# Fitting a nanobody to a nucleotidyltransferase surface

How can one binder satisfy a surface that mixes charged side chains, hydrophobic patches and exposed backbone? Covering hydrophobic groups releases water favorably, but covering polar groups is costly unless they find new partners. That is the problem posed by this site on a nucleotidyltransferase domain-containing protein from Thermoprotei.

Target sequence: MARRVEGYGKAFEELTRELCASGLVEEAYLVGSRARGDWTTSSDFDLVVVIADDADPIDVATRVRLMRRESIPLDAVVLRRSELGDPVYAEMMRYAKRVC

Starting nanobody: DVQLVESGGGLVNPGGSLRLSCAASGRTFSTSTMGWFRQAPGKEREFVVAISKSGRTIDAVSLEGRFTISRDNAKNTVYLQINSLRPEDTAVYYCASGLLRFLGGHVQVLSDSYWGQGTLVTVSS

In silico complex, binder last:
Amino acid sequence: MARRVEGYGKAFEELTRELCASGLVEEAYLVGSRARGDWTTSSDFDLVVVIADDADPIDVATRVRLMRRESIPLDAVVLRRSELGDPVYAEMMRYAKRVC
Amino acid sequence: DVQLVESGGGLVNPGGSLRLSCAASGRTFSTSTMGWFRQAPGKEREFVVAISKSGRTIDAVSLEGRFTISRDNAKNTVYLQINSLRPEDTAVYYCASGLLRFLGGHVQVLSDSYWGQGTLVTVSS
């Protein structure tokens, strides 16, 4: 059994579970190659985190730092709900998989 | 259309302190996450510290808390206090405004950012 591959996927699931339970986020989405299914072992986990317009994106950053999941190849962006409506994100969200 | 203008750079002795200012003009200053980045000669631009509209902050862990950000919303100005200056702090310091992004578990450049022109800090060796 390949522990490295299983470790990344499991660690990502644990990170998203904790983040989703934190009360900091309204929604979160896996995007990019891991959402499309064309990923390789070098692919990032691309995550879109949606927070309320009156919430603070630094609270998300602080929480992620405290989880100490630095080995996960995470590429995440924090958007306020009003920012998610910008058309620049439409292609990114086409294959998005909701994780909370 | 946000304009950011840094000031306060200069030549300082090791162990000294320096305060940089970033004057913002245009809409959305009070709603934006603001940050400081720096670029030493021959190196990639790196994150230093950021502050949210509500005043929460996050810094680069490697900088050992020597860099403190603050904001004055009445003056549309963000400040960077640099203490215990070392020769390796020599860099062009940039103010930025935009979205917060993580890459590889580290805080990275603000996505869709507006950037100033930079102010040079030189710490004598």
């Amino acid at each position: 059994m390949a522990r490295r591959v299983e470790g990344y996927g499991k660690a990502f699931e644990e990170l998203t579970r904790e983040l989703c339970a934190s009360g900091l986020v309204e929604e979160a989405y896996l995007v990019g190659s891991r959402a499309r299914g064309d990923w390789t072992t070098s692919s990032d986990f691309d995550l879109v985190v949606v927070i309320a317009d009156d919430a603070d994106p630094i609270d998300v950053a602080t929480r992620v730092r405290l989880m100490r999941r630095e080995s996960i190849p995470l590429d995440a962006v924090v958007l306020r709900r009003s920012e998610l409506g910008d058309p620049v994100y439409a292609e990114m969200m086409r294959y998005a998989k909701r994780v909370c | 259309d946000v304009q950011l203008v840094e000031s306060g750079g200069g030549l300082v002795n090791p162990g000294g302190s320096l305060r940089l200012s970033c004057a913002a003009s245009g809409r959305t200053f009070s709603t934006s996450t603001m940050g400081w980045f720096r670029q030493a000669p021959g190196k990639e631009r790196e994150f230093v510290v950021a502050i949210s509209k509500s005043g929460r902050t996050i810094d680069a862990v490697s900088l050992e808390g020597r860099f403190t950000i603050s904001r004055d919303n009445a003056k549309n100005t963000v400040y960077l206090q640099i203490n215990s200056l070392r020769p390796e702090d020599t860099a062009v310091y940039y103010c930025a405004s935009g979205l917060l992004r993580f890459l590889g578990g580290h805080v990275q450049v603000l996505s869709d950012s507006y950037w100033g022109q930079g102010t040079l800090v030189t710490v004598s060796s």

All structures and binding effects described here are computed rather than measured. Numbering runs sequentially along each chain, not by an antibody scheme, and residues belong to the binder unless marked as the target's.

Initially, the binder's CDR2 loop meets the helical stretch around target Ile58, while CDR3 runs alongside the strand around target Ala76. Each trial is compared with the working design, the best so far.

## Lys53 to Arg and Leu100 to Ile

Q: What follows from Lys53 to Arg in CDR2 with Leu100 to Ile in CDR3?

A: Predicted binding is stronger, and this becomes the working design. Position 53 stays positive, near the like charge of target Arg80. Ile100 keeps leucine's packing on target Pro57 and Ile58 and its backbone hydrogen bond to target Val78, and now packs against that valine too. Leu99 gains contact with target Val77, and Phe102 with target Val64. Closer hydrophobic fit may explain the gain, though neither replacement is tested alone.

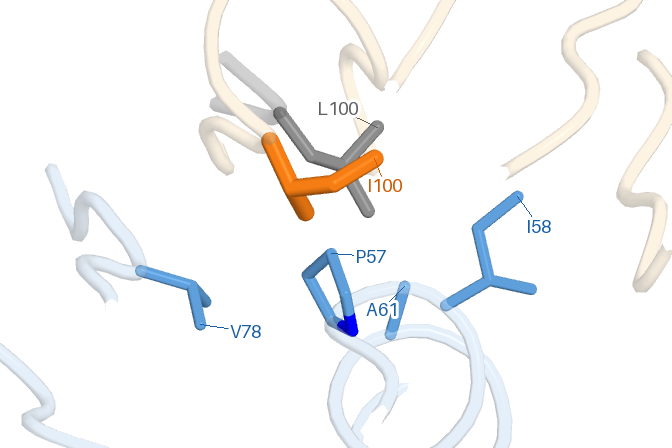
Leu100 to Ile beside target Pro57, Ile58, Ala61 and Val78, with the old side chain gray, the new one orange and target residues blue. In every panel, a dashed line is a polar contact in that particular model; the text follows the consensus of the predictions, so the two can differ.

## Ser52 to Leu

Q: How does Ser52 to Leu, in CDR2, fare?

A: The variant is far less likely to bind, by the model, and has no reliable pose. Ser52 hydrogen-bonds to target Asp56 and rests against target Ile58. Leucine lacks the hydroxyl and probably needs more room.

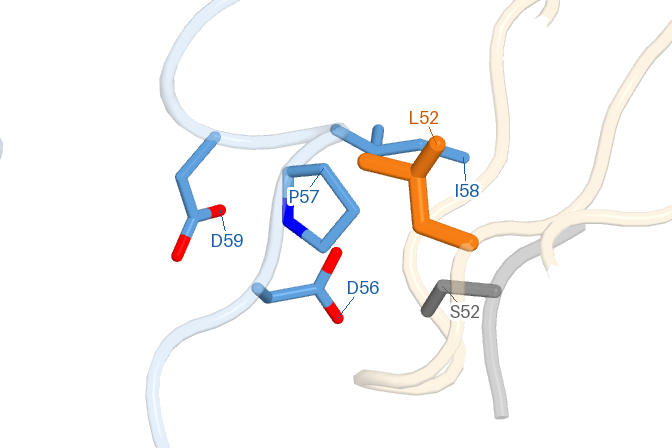
Ser52 to Leu, overlaid on the earlier pose, near target Asp56 and Ile58.

## Arg101 to Leu

Q: What does Arg101 to Leu do in CDR3?

A: It is expected to reduce affinity sharply. Arg101 forms a salt bridge with target Asp75, which uncharged leucine cannot supply. That loss may be why no dependable complex emerges.

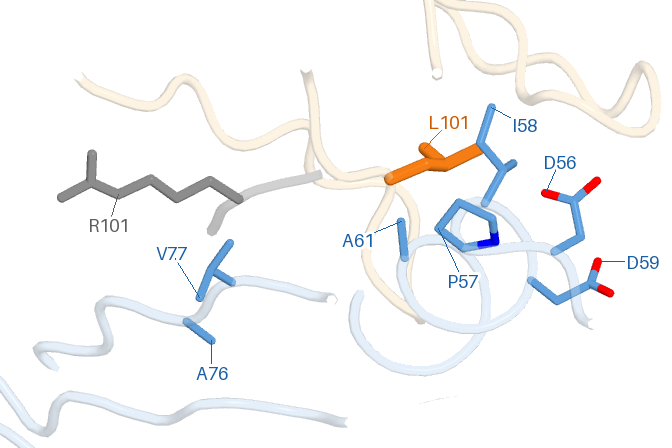
Arg101 to Leu, overlaid on the earlier pose, with target Ile58, Ala76 and Val77 among the residues shown.

## Ala50 to Asn

Q: What about Ala50 to Asn in CDR2?

A: Predicted binding is much weaker, and the pose is uncertain. Ala50 only grazes target Ile58, but a larger, polar amide may fit poorly beside that hydrophobic side chain.

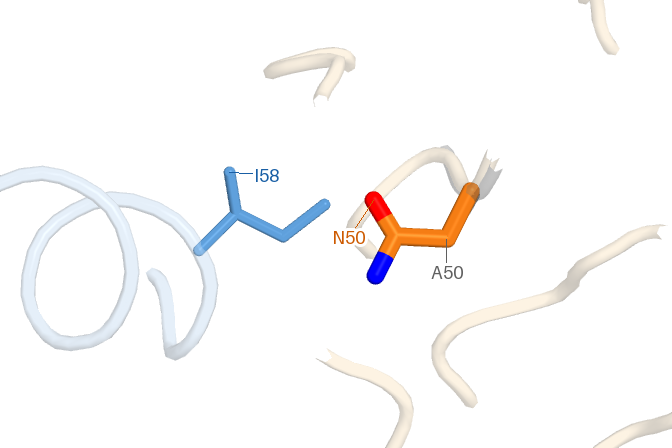
Ala50 to Asn, overlaid on the earlier pose, beside target Ile58.

## Arg101 to Ile

Q: What happens with Arg101 to Ile?

A: This is expected to be a far weaker binder, with no trustworthy placement. Like leucine, isoleucine offers target Asp75 no charge. Both hydrophobic shapes fare badly, which points to the missing salt bridge.

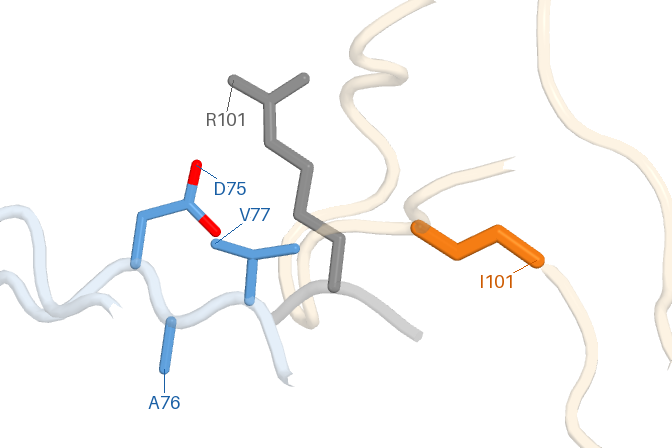
Arg101 to Ile near target Asp75, Ala76 and Val77.

## Ile51 to Leu and Gly104 to Leu

Q: Where do Ile51 to Leu in CDR2 and Gly104 to Leu in CDR3 lead?

A: To much weaker predicted binding and an unresolved pose. Ile51 only brushes target Ile58, while Gly104 hydrogen-bonds to target Leu74, backbone to backbone. Glycine allows backbone angles that leucine disfavors, but either replacement could be responsible.

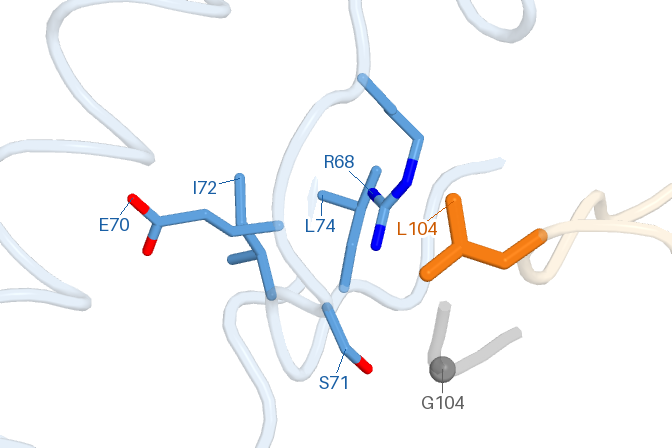
Gly104 to Leu, overlaid on the earlier pose, near target Glu70, Ile72 and Leu74.

## Ser52 to Asn and Phe102 to Lys

Q: How does Ser52 to Asn combine with Phe102 to Lys in CDR3?

A: The pair is expected to reduce affinity greatly, and no convincing pose appears. Phe102 covers target Val60, Ala61, Val64, Ala76 and Val78, an unwelcoming patch for lysine's charge. Asparagine may also disturb serine's hydrogen bond to target Asp56, so the causes remain entangled.

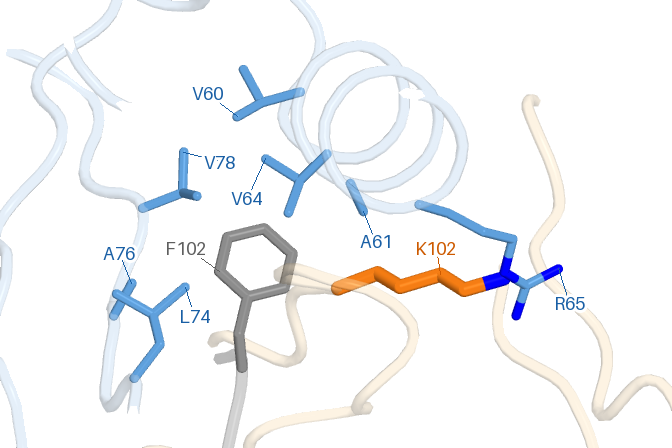
Phe102 to Lys, overlaid on the earlier pose, near target Val60, Ala61, Val64, Ala76 and Val78.

## Ser54 to His and Phe102 to Met

Q: What comes of Ser54 to His in CDR2 with Phe102 to Met?

A: The variant is more likely to bind, by the model, and becomes the working design. His54 gives up serine's hydrogen bond to target Asp56, only skimming it and target Asp54. Met102 retains packing on target Ala61, Val64 and Ala76, plus the backbone bond to the last, but loses target Val60 and Val78. Arg56 also stops packing on target Asp59, and Ile100 on target Val78. Flexible, nonpolar methionine plausibly suits the patch, but these contacts do not explain the gain, and neither replacement can claim it alone.

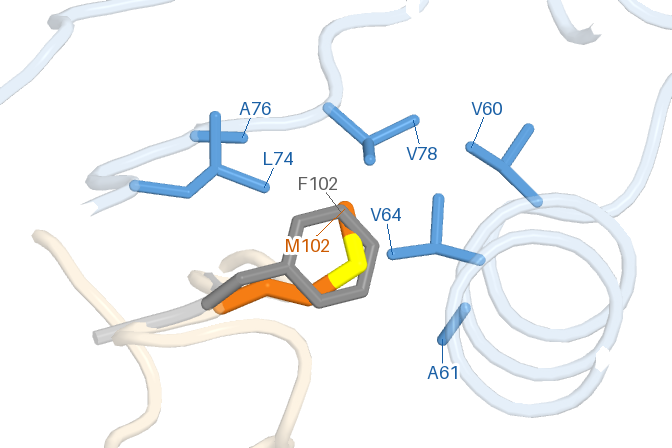
Phe102 to Met beside target Val60, Ala61, Val64, Ala76 and Val78.

## Arg56 to Asn and Gly104 to Tyr

Q: What results from Arg56 to Asn in CDR2 with Gly104 to Tyr?

A: Predicted binding is far weaker. Asn56 hydrogen-bonds to target Asp56, but arginine's salt bridge to target Asp59 and packing on target Asp56 and Ile58 disappear. Tyr104 keeps the backbone bond to target Leu74, adding a hydrogen bond to target Asp44 and packing on target Pro73. Arg101 and Val107 gain packing too. The lost bridge or the lost glycine may outweigh these additions.

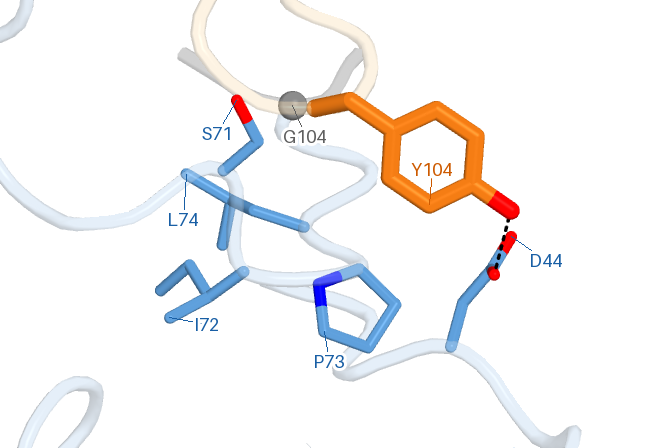
Gly104 to Tyr near target Asp44, Pro73 and Leu74.

## Arg53 to Asn and Arg101 to Lys

Q: And Arg53 to Asn together with Arg101 to Lys?

A: The model makes binding much less likely and settles on no pose. Arg53, although near target Arg80, hydrogen-bonds to the backbone of target Asp53, which shorter asparagine may not reach. Lysine keeps the charge facing target Asp75 but lacks arginine's broad hydrogen-bonding tip. Either loss could matter.

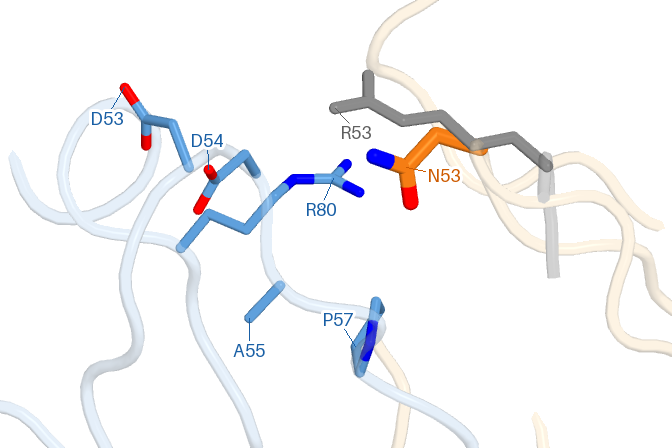
Arg53 to Asn near target Asp53, Asp54 and Arg80.

## Ala50 to Thr

Q: How does Ala50 to Thr turn out?

A: A much weaker binder is expected, without a reliable pose. Threonine, like asparagine, adds bulk and polarity where alanine lightly meets target Ile58, suggesting that this spot needs something small and nonpolar.

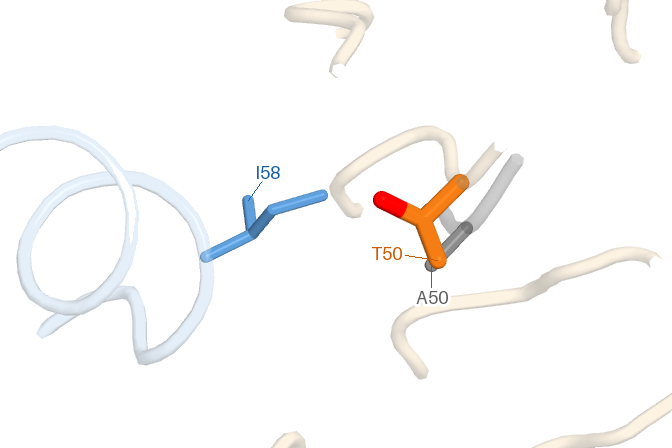
Ala50 to Thr beside target Ile58.

## Met102 to Asn

Q: What is the effect of Met102 to Asn?

A: It is expected to reduce affinity steeply, leaving the binder's placement in doubt. Methionine covers target Ala61, Val64 and Ala76, whose side chains offer an amide no hydrogen-bonding partner.

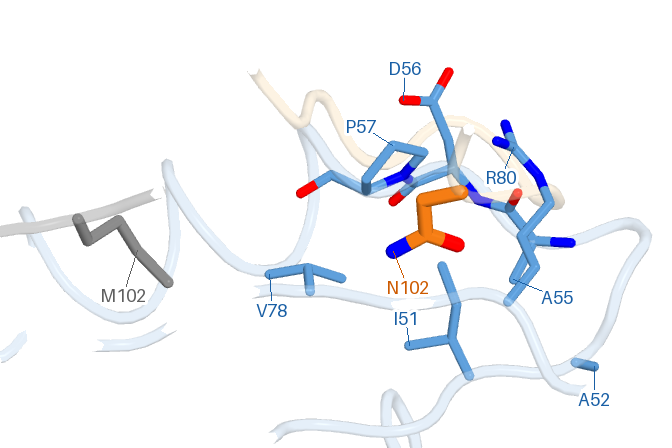
Met102 to Asn, overlaid on the earlier pose, with target Pro57, Val78 and Arg80 among the residues shown.

## Met102 to Ser

Q: What about Met102 to Ser?

A: Predicted binding is far weaker, and no clear pose emerges. Serine is probably too short and polar to cover target Ala61, Val64 and Ala76. Since phenylalanine and methionine both serve, hydrophobic bulk seems to be the requirement.

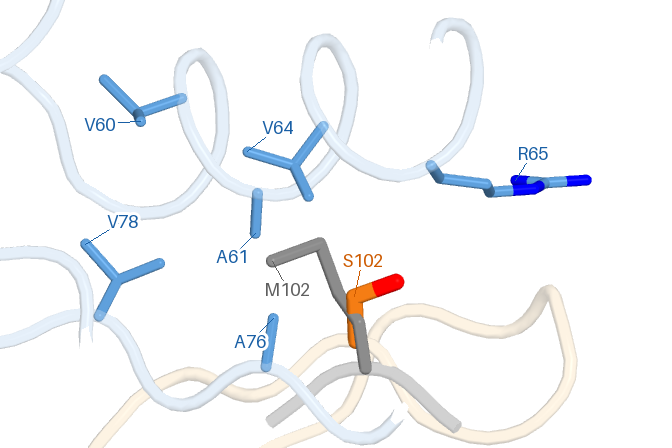
Met102 to Ser near target Ala61, Val64 and Ala76.

## Arg101 to Ser and Gly105 to Ile

Q: How do Arg101 to Ser and Gly105 to Ile, both in CDR3, fare?

A: By the model, this variant is far less likely to bind, and its pose is unsettled. Serine removes the salt bridge to target Asp75. Isoleucine adds bulk where glycine skims target Val64, Arg65 and Leu74. Earlier results suggest that losing arginine could suffice, so position 105 cannot be judged.

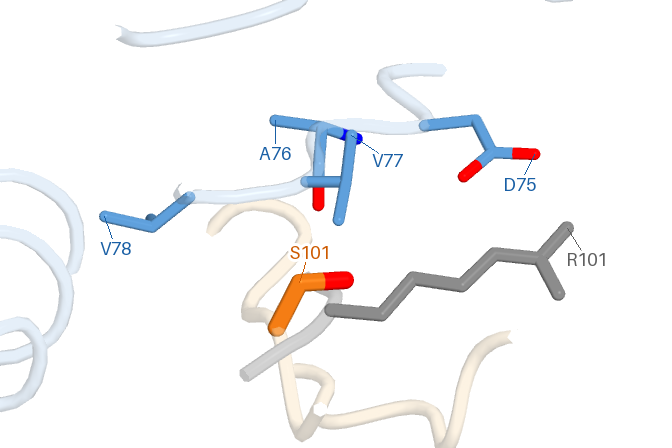
Arg101 to Ser, overlaid on the earlier pose, near target Asp75, Ala76 and Val77.

## Arg53 to Phe and Leu103 to Ile

Q: What follows from Arg53 to Phe with Leu103 to Ile in CDR3?

A: The pair is expected to reduce affinity greatly. Phe53 removes the like charge and packs on target Pro57 and Arg80, but forfeits the bond to target Asp53. Ile103 only grazes target Leu74 and Asp75, whereas leucine packs on the latter. Thr31, His54 and Leu99 gain contacts, yet binder Ile58 loses its packing on target Ala61 and Arg65, and binder Asp59 its backbone hydrogen bond to that arginine. This looser hold on the helix may be the cost.

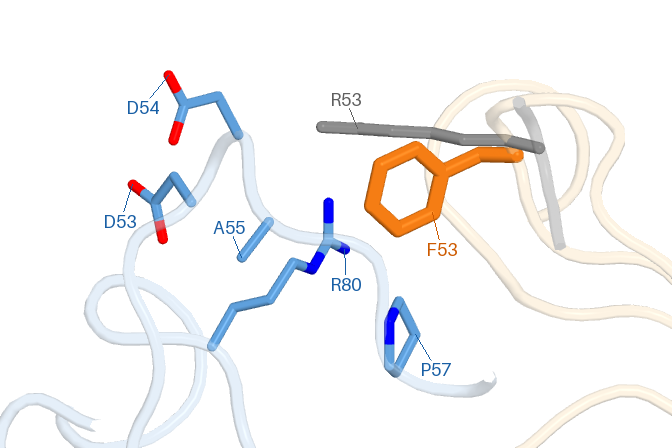
Arg53 to Phe near target Asp53, Pro57 and Arg80.

## Ser32 to Asn

Q: What does Ser32 to Asn do in CDR1?

A: It is expected to enhance affinity and joins the working design. Neither residue makes steady contact with the target, so the contacts offer no explanation. An effect on loop shape is conceivable.

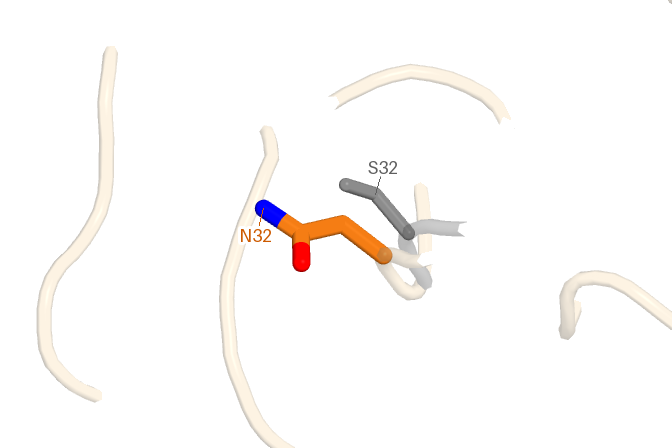
Ser32 to Asn, with no target residue close enough to show.

## Ser52 to Val and Val107 to Ser

Q: What happens with Ser52 to Val and, in CDR3, Val107 to Ser?

A: Predicted binding is much weaker, with no dependable pose. Valine cannot make serine's hydrogen bond to target Asp56, while Val107 has only a glancing contact with target Ala61 to lose. The leucine trial makes position 52 the likelier cause, without proving it.

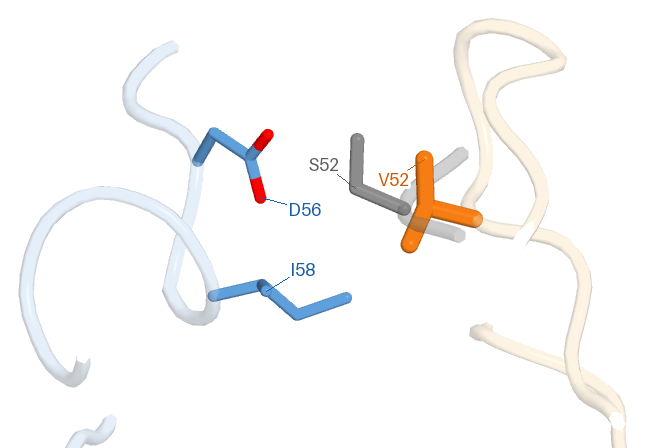
Ser52 to Val beside target Asp56 and Ile58.

## Ile100 to Phe

Q: How does Ile100 to Phe fare?

A: It is expected to be a far weaker binder, and the pose shifts. Isoleucine packs on target Pro57 and Ile58 and bonds through its backbone to target Val78; phenylalanine merely brushes the proline. Ser52 and Arg53 lose their hydrogen bonds, and Arg56 its packing on target Asp56. The ring seems too large for a space that accepts leucine or isoleucine.

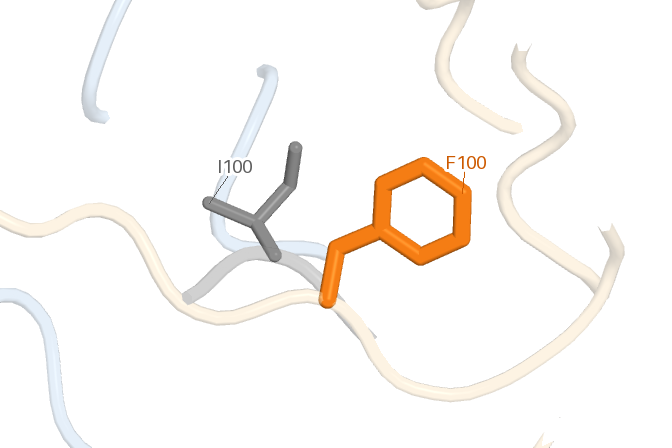
Ile100 to Phe, with the old binder overlaid on the new pose and no target residue close enough to show.

## Ser52 to Thr and Leu99 to Arg

Q: What comes of Ser52 to Thr with Leu99 to Arg in CDR3?

A: Binding is much less likely, by the model. Thr52 still packs on target Ile58 but, despite its hydroxyl, loses the bond to target Asp56. Arg99 keeps contact with target Val77 and trades target Leu79 for Tyr89. Arg56 gains a salt bridge to target Asp56, and Arg101 and Met102 add packing. However, binder Ile58 and Asp59 lose the same helix contacts as in the Phe53 variant, which may outweigh those gains. Either replacement could be responsible.

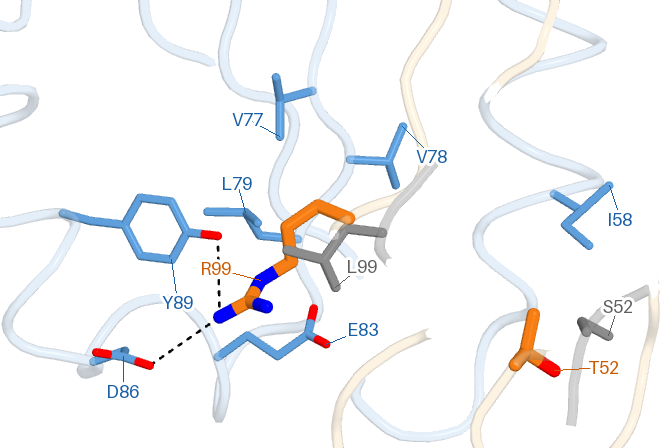
Leu99 to Arg and Ser52 to Thr, with target Ile58, Val77, Leu79 and Tyr89 among the residues shown.

## The resulting design

The best design carries Ser32 to Asn, Lys53 to Arg, Ser54 to His, Leu100 to Ile and Phe102 to Met. Its predicted binding is far stronger than the starting nanobody's, and its interface is modelled with confidence.

Final sequence: DVQLVESGGGLVNPGGSLRLSCAASGRTFSTNTMGWFRQAPGKEREFVVAISRHGRTIDAVSLEGRFTISRDNAKNTVYLQINSLRPEDTAVYYCASGLIRMLGGHVQVLSDSYWGQGTLVTVSS

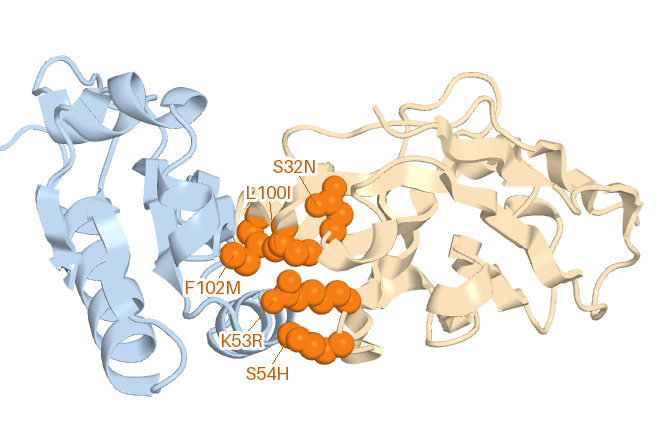
The whole final complex, with the target pale blue, the binder pale orange and side chains that differ from the start as orange spheres.

## What this target wants

The predictions favor a CDR3 whose backbone at positions 100, 102 and 104 pairs with target Val78, Ala76 and Leu74. Position 100 suits a branched aliphatic side chain, 102 a sizeable hydrophobic one, and 101 an arginine facing target Asp75. Leu99 and Leu103 add packing, while His106 and Asp112 reach target Glu70 and Tyr89.

In CDR2, they favor small Ala50, Ser52 bonded to target Asp56, and arginines at 53 and 56 serving target Asp53 and Asp59. Binder Ile58, Asp59 and framework Val61 hold target Arg65.

The changes to avoid, by these predictions, are extra bulk at 50 or 52, an aromatic ring at 100, loss of charge at 101, and polar side chains at 102. Keeping Gly104 and Gly105 is prudent, though neither is tested alone.